Scientist: The target is a ChrR-like cupin domain-containing protein from Olsenella, possibly just one domain of it. Its site consists of several strands and their neighbouring loops.

Target sequence: MGKSQNGVTVFLPQDLNPAEHVFVSPRSGAKHQAITLHDDPKTGMNVQLTRYEKGMPLSVHTHESGKGMYVLRGTLHTDQGDLPAGSFVWWDAGTPMFHGATAAEDVDVLFIMDGPFDISYTGDVERV

Starting 64-residue minibinder: MEEIIIIRKEADVKNEELRERFLRKLARAIKDLVRNEDVIYIEVVIVPYGPGRVYAEIRARVRR

In silico complex, binder last:
């Protein structure tokens, strides 16, 4: 956990273990790990350290907020192609996207959303 | 032959404002489906997950 004092919050490397915070998508069973570094209660803006596991399922989706990712380690597989460590990508609010790890390795990103988290997946039609 | 329309959403609902925002979005999606005369039933599933988040799935069966 980070330490907060006098309006300042610090995370040291030993506080940044994404494996302690696992999320499993109810939709797909895909796992990702995330630590919230900042969450602004007024705007909903949030910053997370996120690990996507290799081979995770990918789904096209949109957010009502803008979303960005800086690639810390590994390769981020996206609608814009594969982005190596050191890349930064930003999707404006409402822009369709997908992102995750490649089949070869996990990817770590600094995740930034400029408002509250939400996802709308592209609608599907199944024939019965 | 029937088709199933599937609408999927996730949201942060950690406070009342965000919960109400999410419910309004969900209600709008349901309202659009109810207006479709070919829809014969609608299922809504809401699953809490993680701290303060929900996943919602709306399935609507449509007569061809």
């Amino acid at each position: 956990m980070g330490k907060s004092q006098n309006g300042v919050t610090v995370f040291l490397p030993q506080d940044l273990n994404p494996a302690e915070h696992v999320f499993v998508s109810p939709r797909s069973g895909a796992k990702h790990q995330a630590i919230t570094l900042h969450d602004d209660p007024k705007t909903g803006m949030n910053v997370q350290l996120t690990r996507y596991e290799k081979g995770m399922p990918l789904s096209v989706h949109t957010h009502e907020s803008g979303k960005g990712m800086y690639v810390l380690r590994g390769t981020l597989h996206t609608d814009q192609g594969d982005l190596p460590a050191g890349s930064f990508v930003w999707w404006d609010a409402g822009t369709p996207m997908f992102h995750g790890a490649t089949a070869a390795e996990d990817v770590d990103v600094l995740f930034i959303m400029d408002g509250p988290f939400d996802i709308s997946y592209t609608g599907d039609v199944e024939r019965v | 032959m029937e088709e199933i329309i599937i609408i999927r959403k996730e949201a942060d609902v950690k406070n009342e404002e965000l919960r109400e925002r999410f419910l309004r979005k969900l209600a709008r999606a349901i309202k659009d489906l109810v207006r479709n005369e070919d829809v014969i039933y609608i299922e809504v599933v809401i699953v809490p997950y993680g701290p303060g988040r929900v996943y919602a799935e709306i399935r609507a069966r449509v007569r061809r």

Colleague: The binder's first strand pairs with the target's C-terminal stretch, F117 to V128, through backbone hydrogen bonds. Its helix lies by target E64, and its other strands cover target P26. All structures and binding changes here are computed predictions, not measurements.

Scientist: I give each swap in binder numbering and compare each variant with the parent, the best design so far. Is E2A/Y55W deleterious to binding?

Colleague: No, it is predicted to be about neutral, so the parent stays. Position 2, on the first strand, hydrogen-bonds to target V128 through its backbone, which alanine preserves. On the third strand, W55 rests against target P26 and R27 as tyrosine does, so either aromatic ring seems to serve.

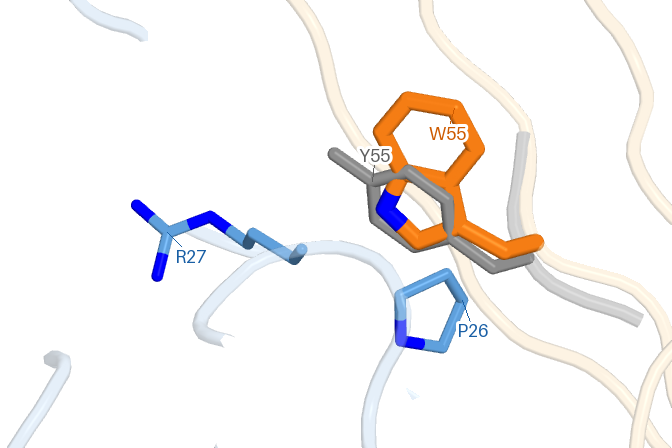
Y55W beside target P26 and R27, with the old side chain gray, the new one orange and target residues blue. Here and below, any dashes link polar atoms that lie close in one sampled model; the description keeps to bonds found in a majority of the models.

Scientist: Relative to the parent, is E3D/R8I a tighter or a looser binder?

Colleague: Much looser, by prediction, with no reliable placement on the target. In the parent's first strand, E3 touches target V125 and forms a salt bridge with R127, while R8 lies against target R27 and Y121 and bridges to D124. Aspartate shortens the reach and isoleucine removes a polar tip; either could matter.

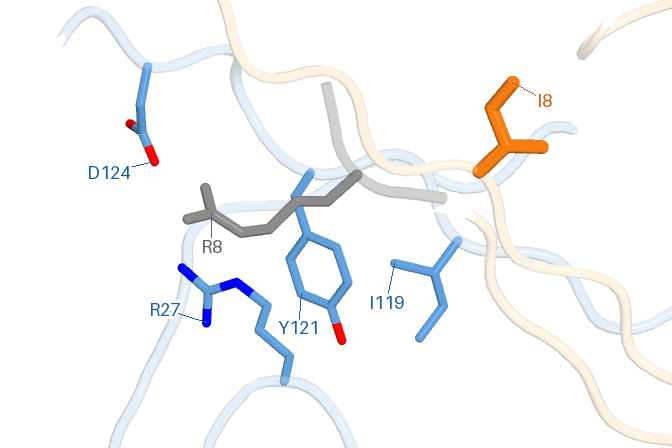
R8I laid onto the parent's pose, with target R27, I119, Y121 and D124.

Scientist: Is I4Q/R61I a weaker or stronger partner for the target?

Colleague: Weaker, the prediction suggests. Binder I4 lies against target V128 and makes a backbone bond to E126, while third-strand R61 grazes V128. Neither replacement holds a steady contact, and binder E2 and I6 lose their backbone bonds too, suggesting that this end of the strand pairing frays.

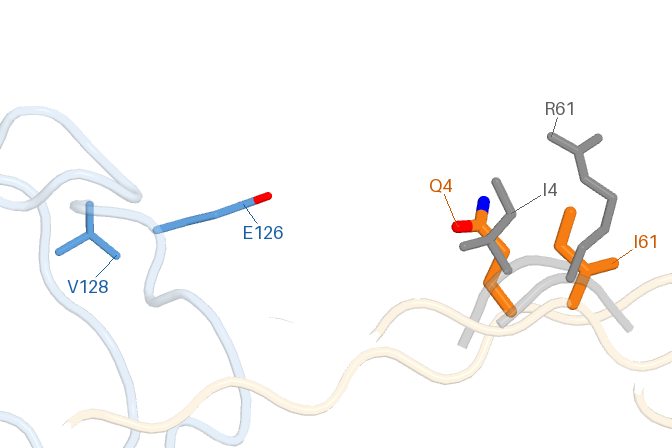
I4Q/R61I near target E126 and V128.

Scientist: Is R8Y/K14H deleterious?

Colleague: Yes, severely in the prediction, and its position on the target is uncertain. Tyrosine cannot replace R8's salt bridge to target D124. In the loop after the first strand, mostly neutral histidine is a poor substitute for K14's charge beside target D39. Both losses are plausible causes.

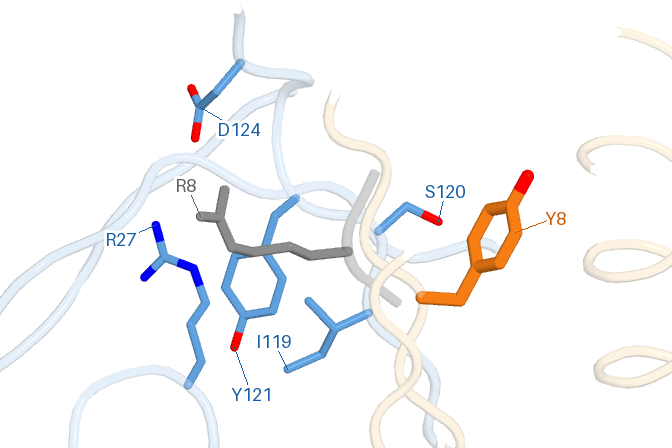
R8Y laid onto the parent's pose, with target R27, I119, S120, Y121 and D124.

Scientist: Does I5V/R8H/K14E bind more tightly or more loosely?

Colleague: Far more loosely, as modelled, with no dependable arrangement. First-strand I5 only brushes target D124 and V125. Histidine shortens position 8, and E14 would face target D39 with a like charge, but the effects cannot be separated.

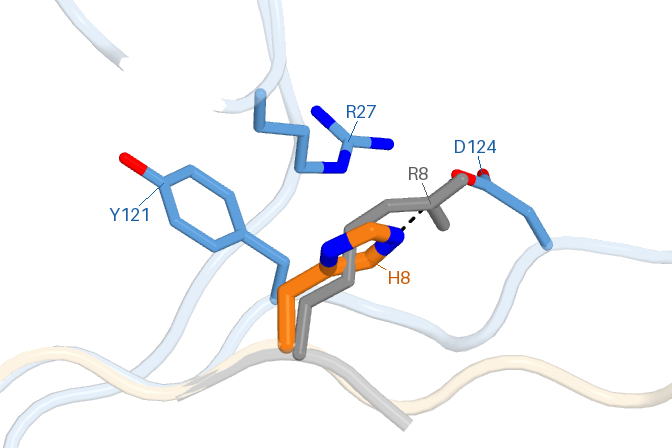
R8H with target R27, Y121 and D124.

Scientist: Is Y49F/R61K a weaker or stronger partner?

Colleague: Weaker, by prediction, and not reliably placed. Second-strand Y49 sits against target P26, and binder R61 skims target V128. The swaps preserve the ring and the charge, so these contacts do not explain the decline.

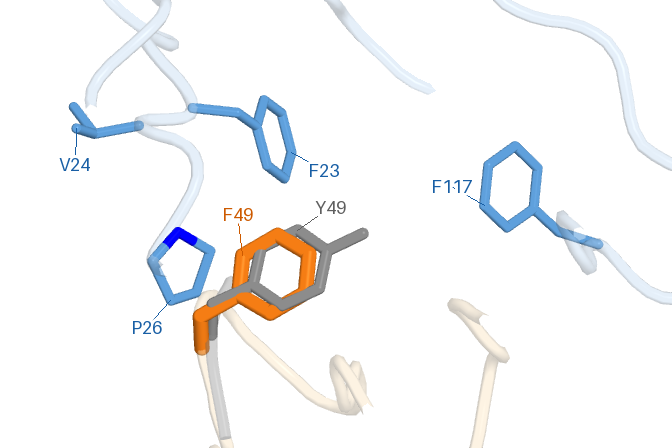
Y49F with target F23, V24, P26 and F117.

Scientist: Does R8I/E10R/A11N harm binding?

Colleague: Yes, the predicted harm is large, and the complex is unresolved. Besides altering R8, it replaces first-strand E10, which lies against target I119 and hydrogen-bonds to Y121, and A11, which grazes target F117 and D118. Reversing a charge and adding bulk along the paired strand may disturb its fit.

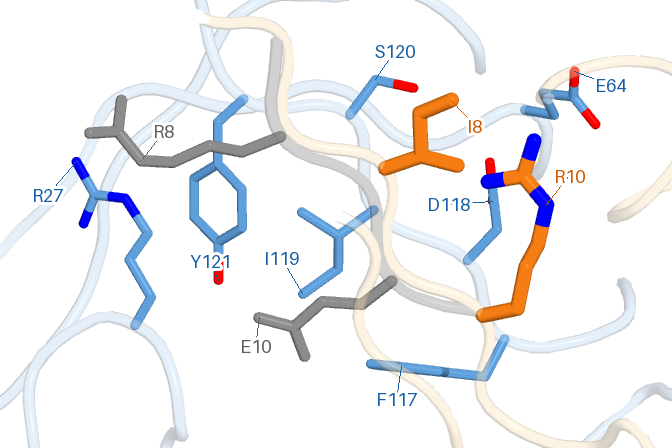
E10R and R8I laid onto the parent's pose, with target R27, E64 and F117 through Y121.

Scientist: Is E10L/K14P/P51G tighter or looser than the parent?

Colleague: Looser, as computed. L10 keeps the backbone bond to target I119 and nestles among F23, F117 and I119, but gives up the hydrogen bond to Y121. In the binder's loops, P14 loses the bridge to target D39 and G51 loses touch with target F23. New contacts along the first strand apparently do not compensate.

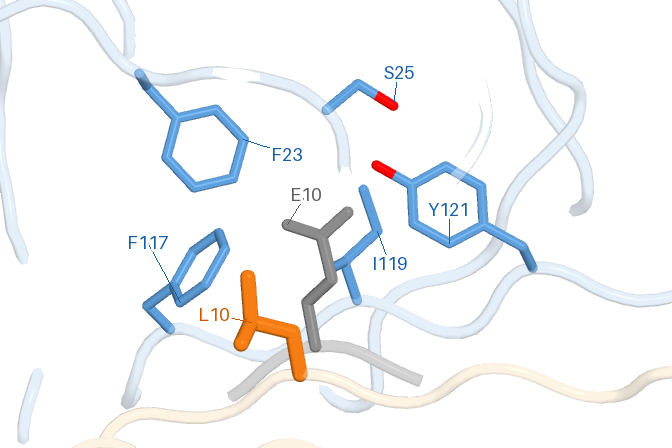
E10L with target F23, S25, F117, I119 and Y121.

Scientist: Does L18E/P51S make a weaker or stronger partner?

Colleague: A weaker one is expected, with uncertain placement. In the parent, helix residue L18 meets target P116 and loop residue P51 meets target F23. Both are nonpolar contacts, which glutamate and serine probably suit less well.

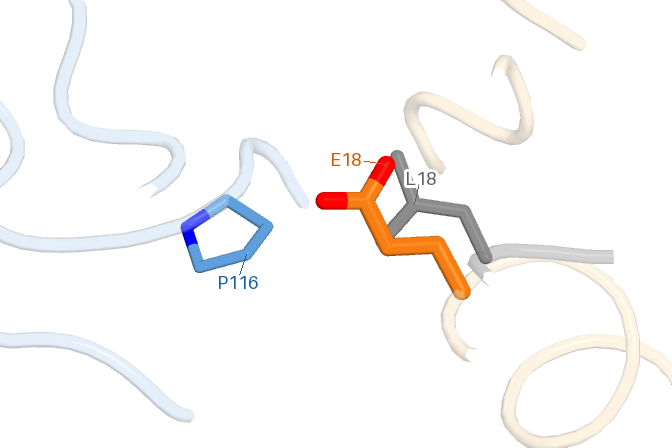
L18E beside target P116.

Scientist: Is R8Q/N15R deleterious?

Colleague: No; it is predicted to be advantageous and becomes the parent. Q8 gives up the bridge to target D124 but keeps the Y121 contacts and replaces a like-charge encounter with R27 by a hydrogen bond. In the loop, where N15 has no steady contact, R15 bridges to target D39 and leans on P41. Some contacts from binder positions 2 to 4 disappear.

Neither swap earns the credit alone. The variants with isoleucine, tyrosine or histidine at 8 also shed the charge, so if Q8 helps, its flexible, hydrogen-bonding amide is a likely reason.

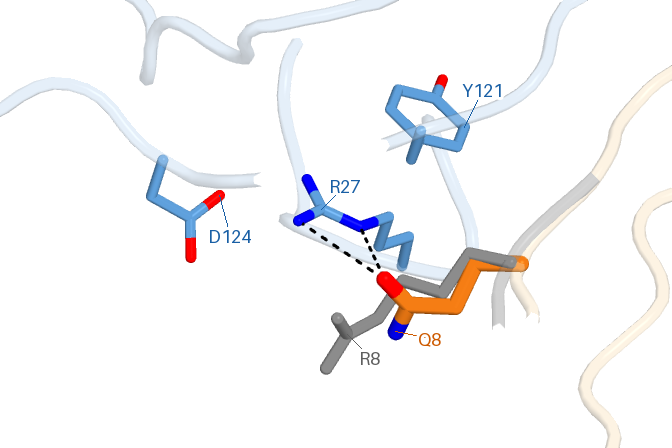
R8Q with target R27, Y121 and D124.

Scientist: Against this parent, is K14S/R15E/R53Y tighter or looser?

Colleague: Much looser in the prediction, with no trustworthy placement. Binder K14 and R15 both bridge to target D39; the swaps remove those positive charges and introduce a negative one, which may repel it. Third-strand R53 lies against target F23 and F117, and tyrosine's own effect there is not isolated.

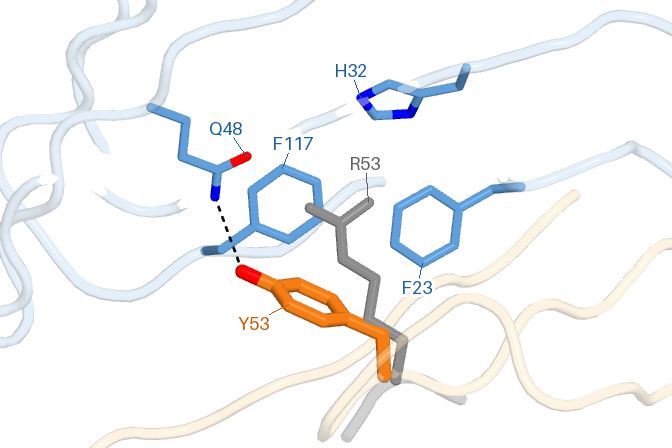
R53Y with target F23, H32, Q48 and F117.

Scientist: Is R15E/K25E a weaker or stronger partner?

Colleague: Weaker, as modelled. E15 loses hold of target D39 and P41. On the helix, K25's salt bridges to target E64 and D118 give way to a glutamate close to E64. These acidic patches seem to disfavor negative partners.

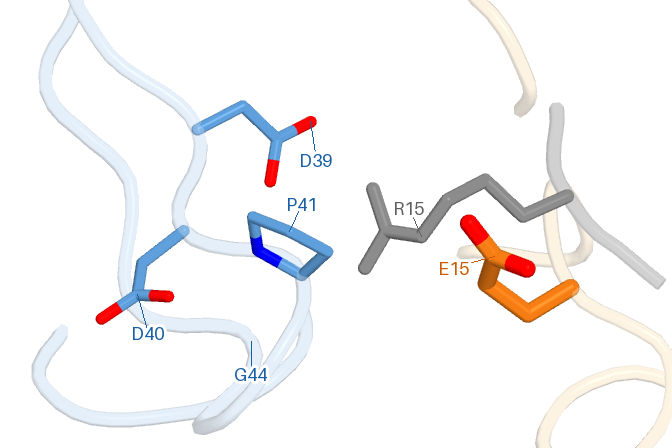
R15E with target D39, D40, P41 and G44.

Scientist: Is R15T/K25P/R53Q deleterious?

Colleague: Yes, greatly so by prediction, and the binding arrangement is unclear. The swaps remove the charges facing target D39, E64 and D118 and shorten the side chain against target F23 and F117. Proline may also distort the helix.

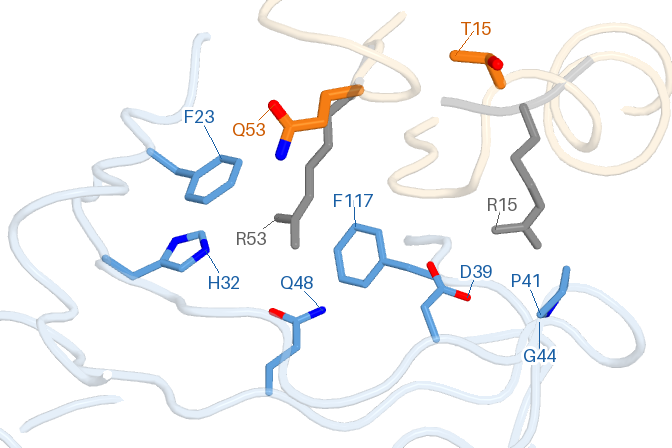
R53Q and R15T laid onto the parent's pose, with target residues including F23, D39, P41 and F117.

Scientist: Is K9V/K25R a tighter or a looser binder?

Colleague: Neither; predicted affinity roughly matches the parent, which stays. First-strand V9 touches target S120 where K9 hydrogen-bonds to it. R25 loses lysine's salt bridges and only brushes target D118 to S120, while binder Y55 gains contact with target Y121. Those bridges may be dispensable, or their loss offset.

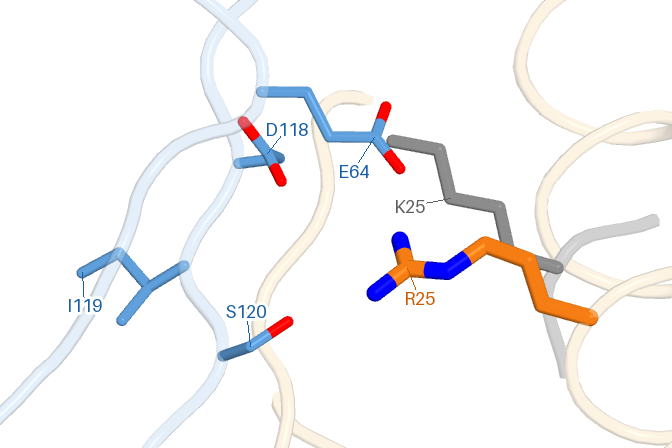
K25R with target E64, D118, I119 and S120.

Scientist: Is A29D/G50K/R53Y a weaker or stronger partner?

Colleague: Far stronger, the prediction indicates, and it becomes the parent. Second-strand G50 scarcely reaches target F23, whereas K50 lies along that ring and hydrogen-bonds to target H32, a good use of lysine's nonpolar stem and polar tip. Y53 keeps contact with target F117 but not F23, and binder E2 and E3 regain contacts. Helix position 29 has no steady contact either way.

K50 is an appealing explanation, but no variant isolates it. R53Y also occurs in the unfavorable K14S/R15E/R53Y, so a group's outcome is no verdict on each member.

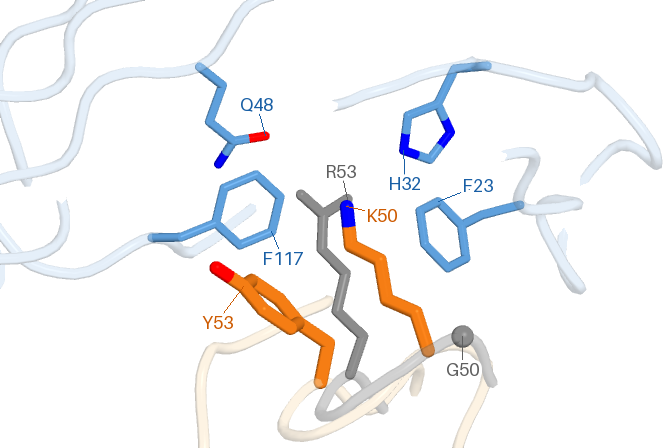
R53Y and G50K with target F23, H32, Q48 and F117.

Scientist: Is I5V/K25R/Y55S deleterious?

Colleague: Yes, the computed loss is large. V5 grazes target D124 as before, and R25 keeps the bridge to target E64 but not D118. S55 hydrogen-bonds to target S25 but abandons P26 and R27. Binder Q8 also loses target R27, and K50 its bond to target H32, despite new polar contacts elsewhere. Since K25R and Y55W each appear in neutral variants, losing the ring at 55 is the leading suspect.

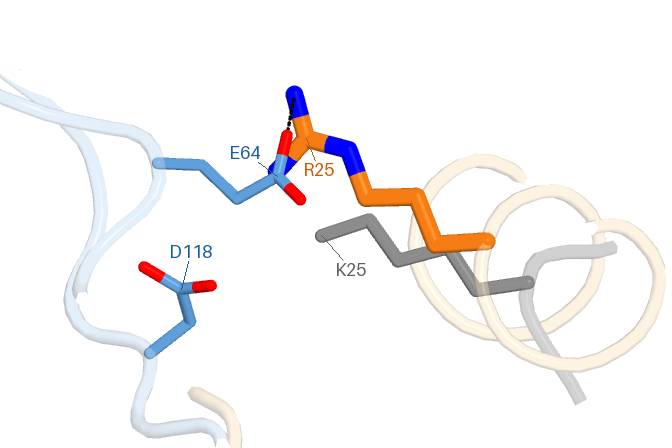
K25R with target E64 and D118.

Scientist: Which design is best overall?

Colleague: The one carrying R8Q/N15R and A29D/G50K/R53Y, predicted to bind far better than the start. Its interface is modelled confidently, although R15 is not among its steady contacts.

Final sequence: MEEIIIIQKEADVKREELRERFLRKLARDIKDLVRNEDVIYIEVVIVPYKPGYVYAEIRARVRR

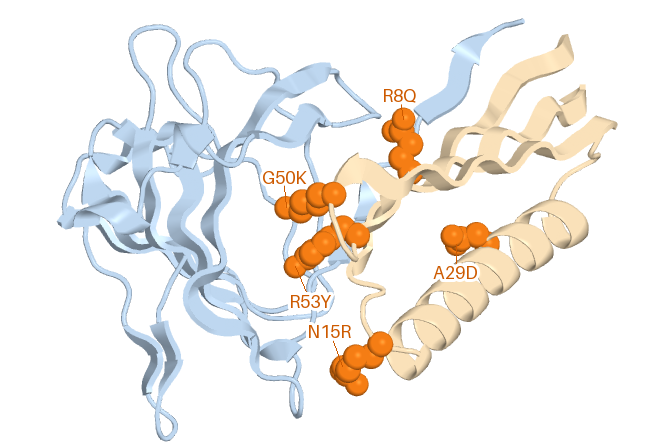
The whole final complex, with the target pale blue, the binder pale orange and side chains that differ from the start as orange spheres.

Scientist: What does this target want from a binder?

Colleague: The predictions favor a strand paired with target F117 to V128 through the backbone of binder positions 2, 4, 6, 8, 10 and 12. Along it, they favor a nonpolar residue at 4 against target V128, glutamine at 8 for target R27, and glutamate at 10 for target Y121.

Around that strand, they favor an aromatic ring at 55 over target P26 and R27, lysine at 50 and proline at 51 by target F23, and leucine at 18 by target P116, with tyrosine at 53 accommodated against target F117. Positive charge suits the loop at 14 and 15 near target D39, and position 25 near target E64.

They argue against acids at 14, 15, 18 or 25, proline at 14 or 25, a ring or branched side chain at 8, and a small residue at 55. Every variant combines swaps, so each single-position preference remains an inference.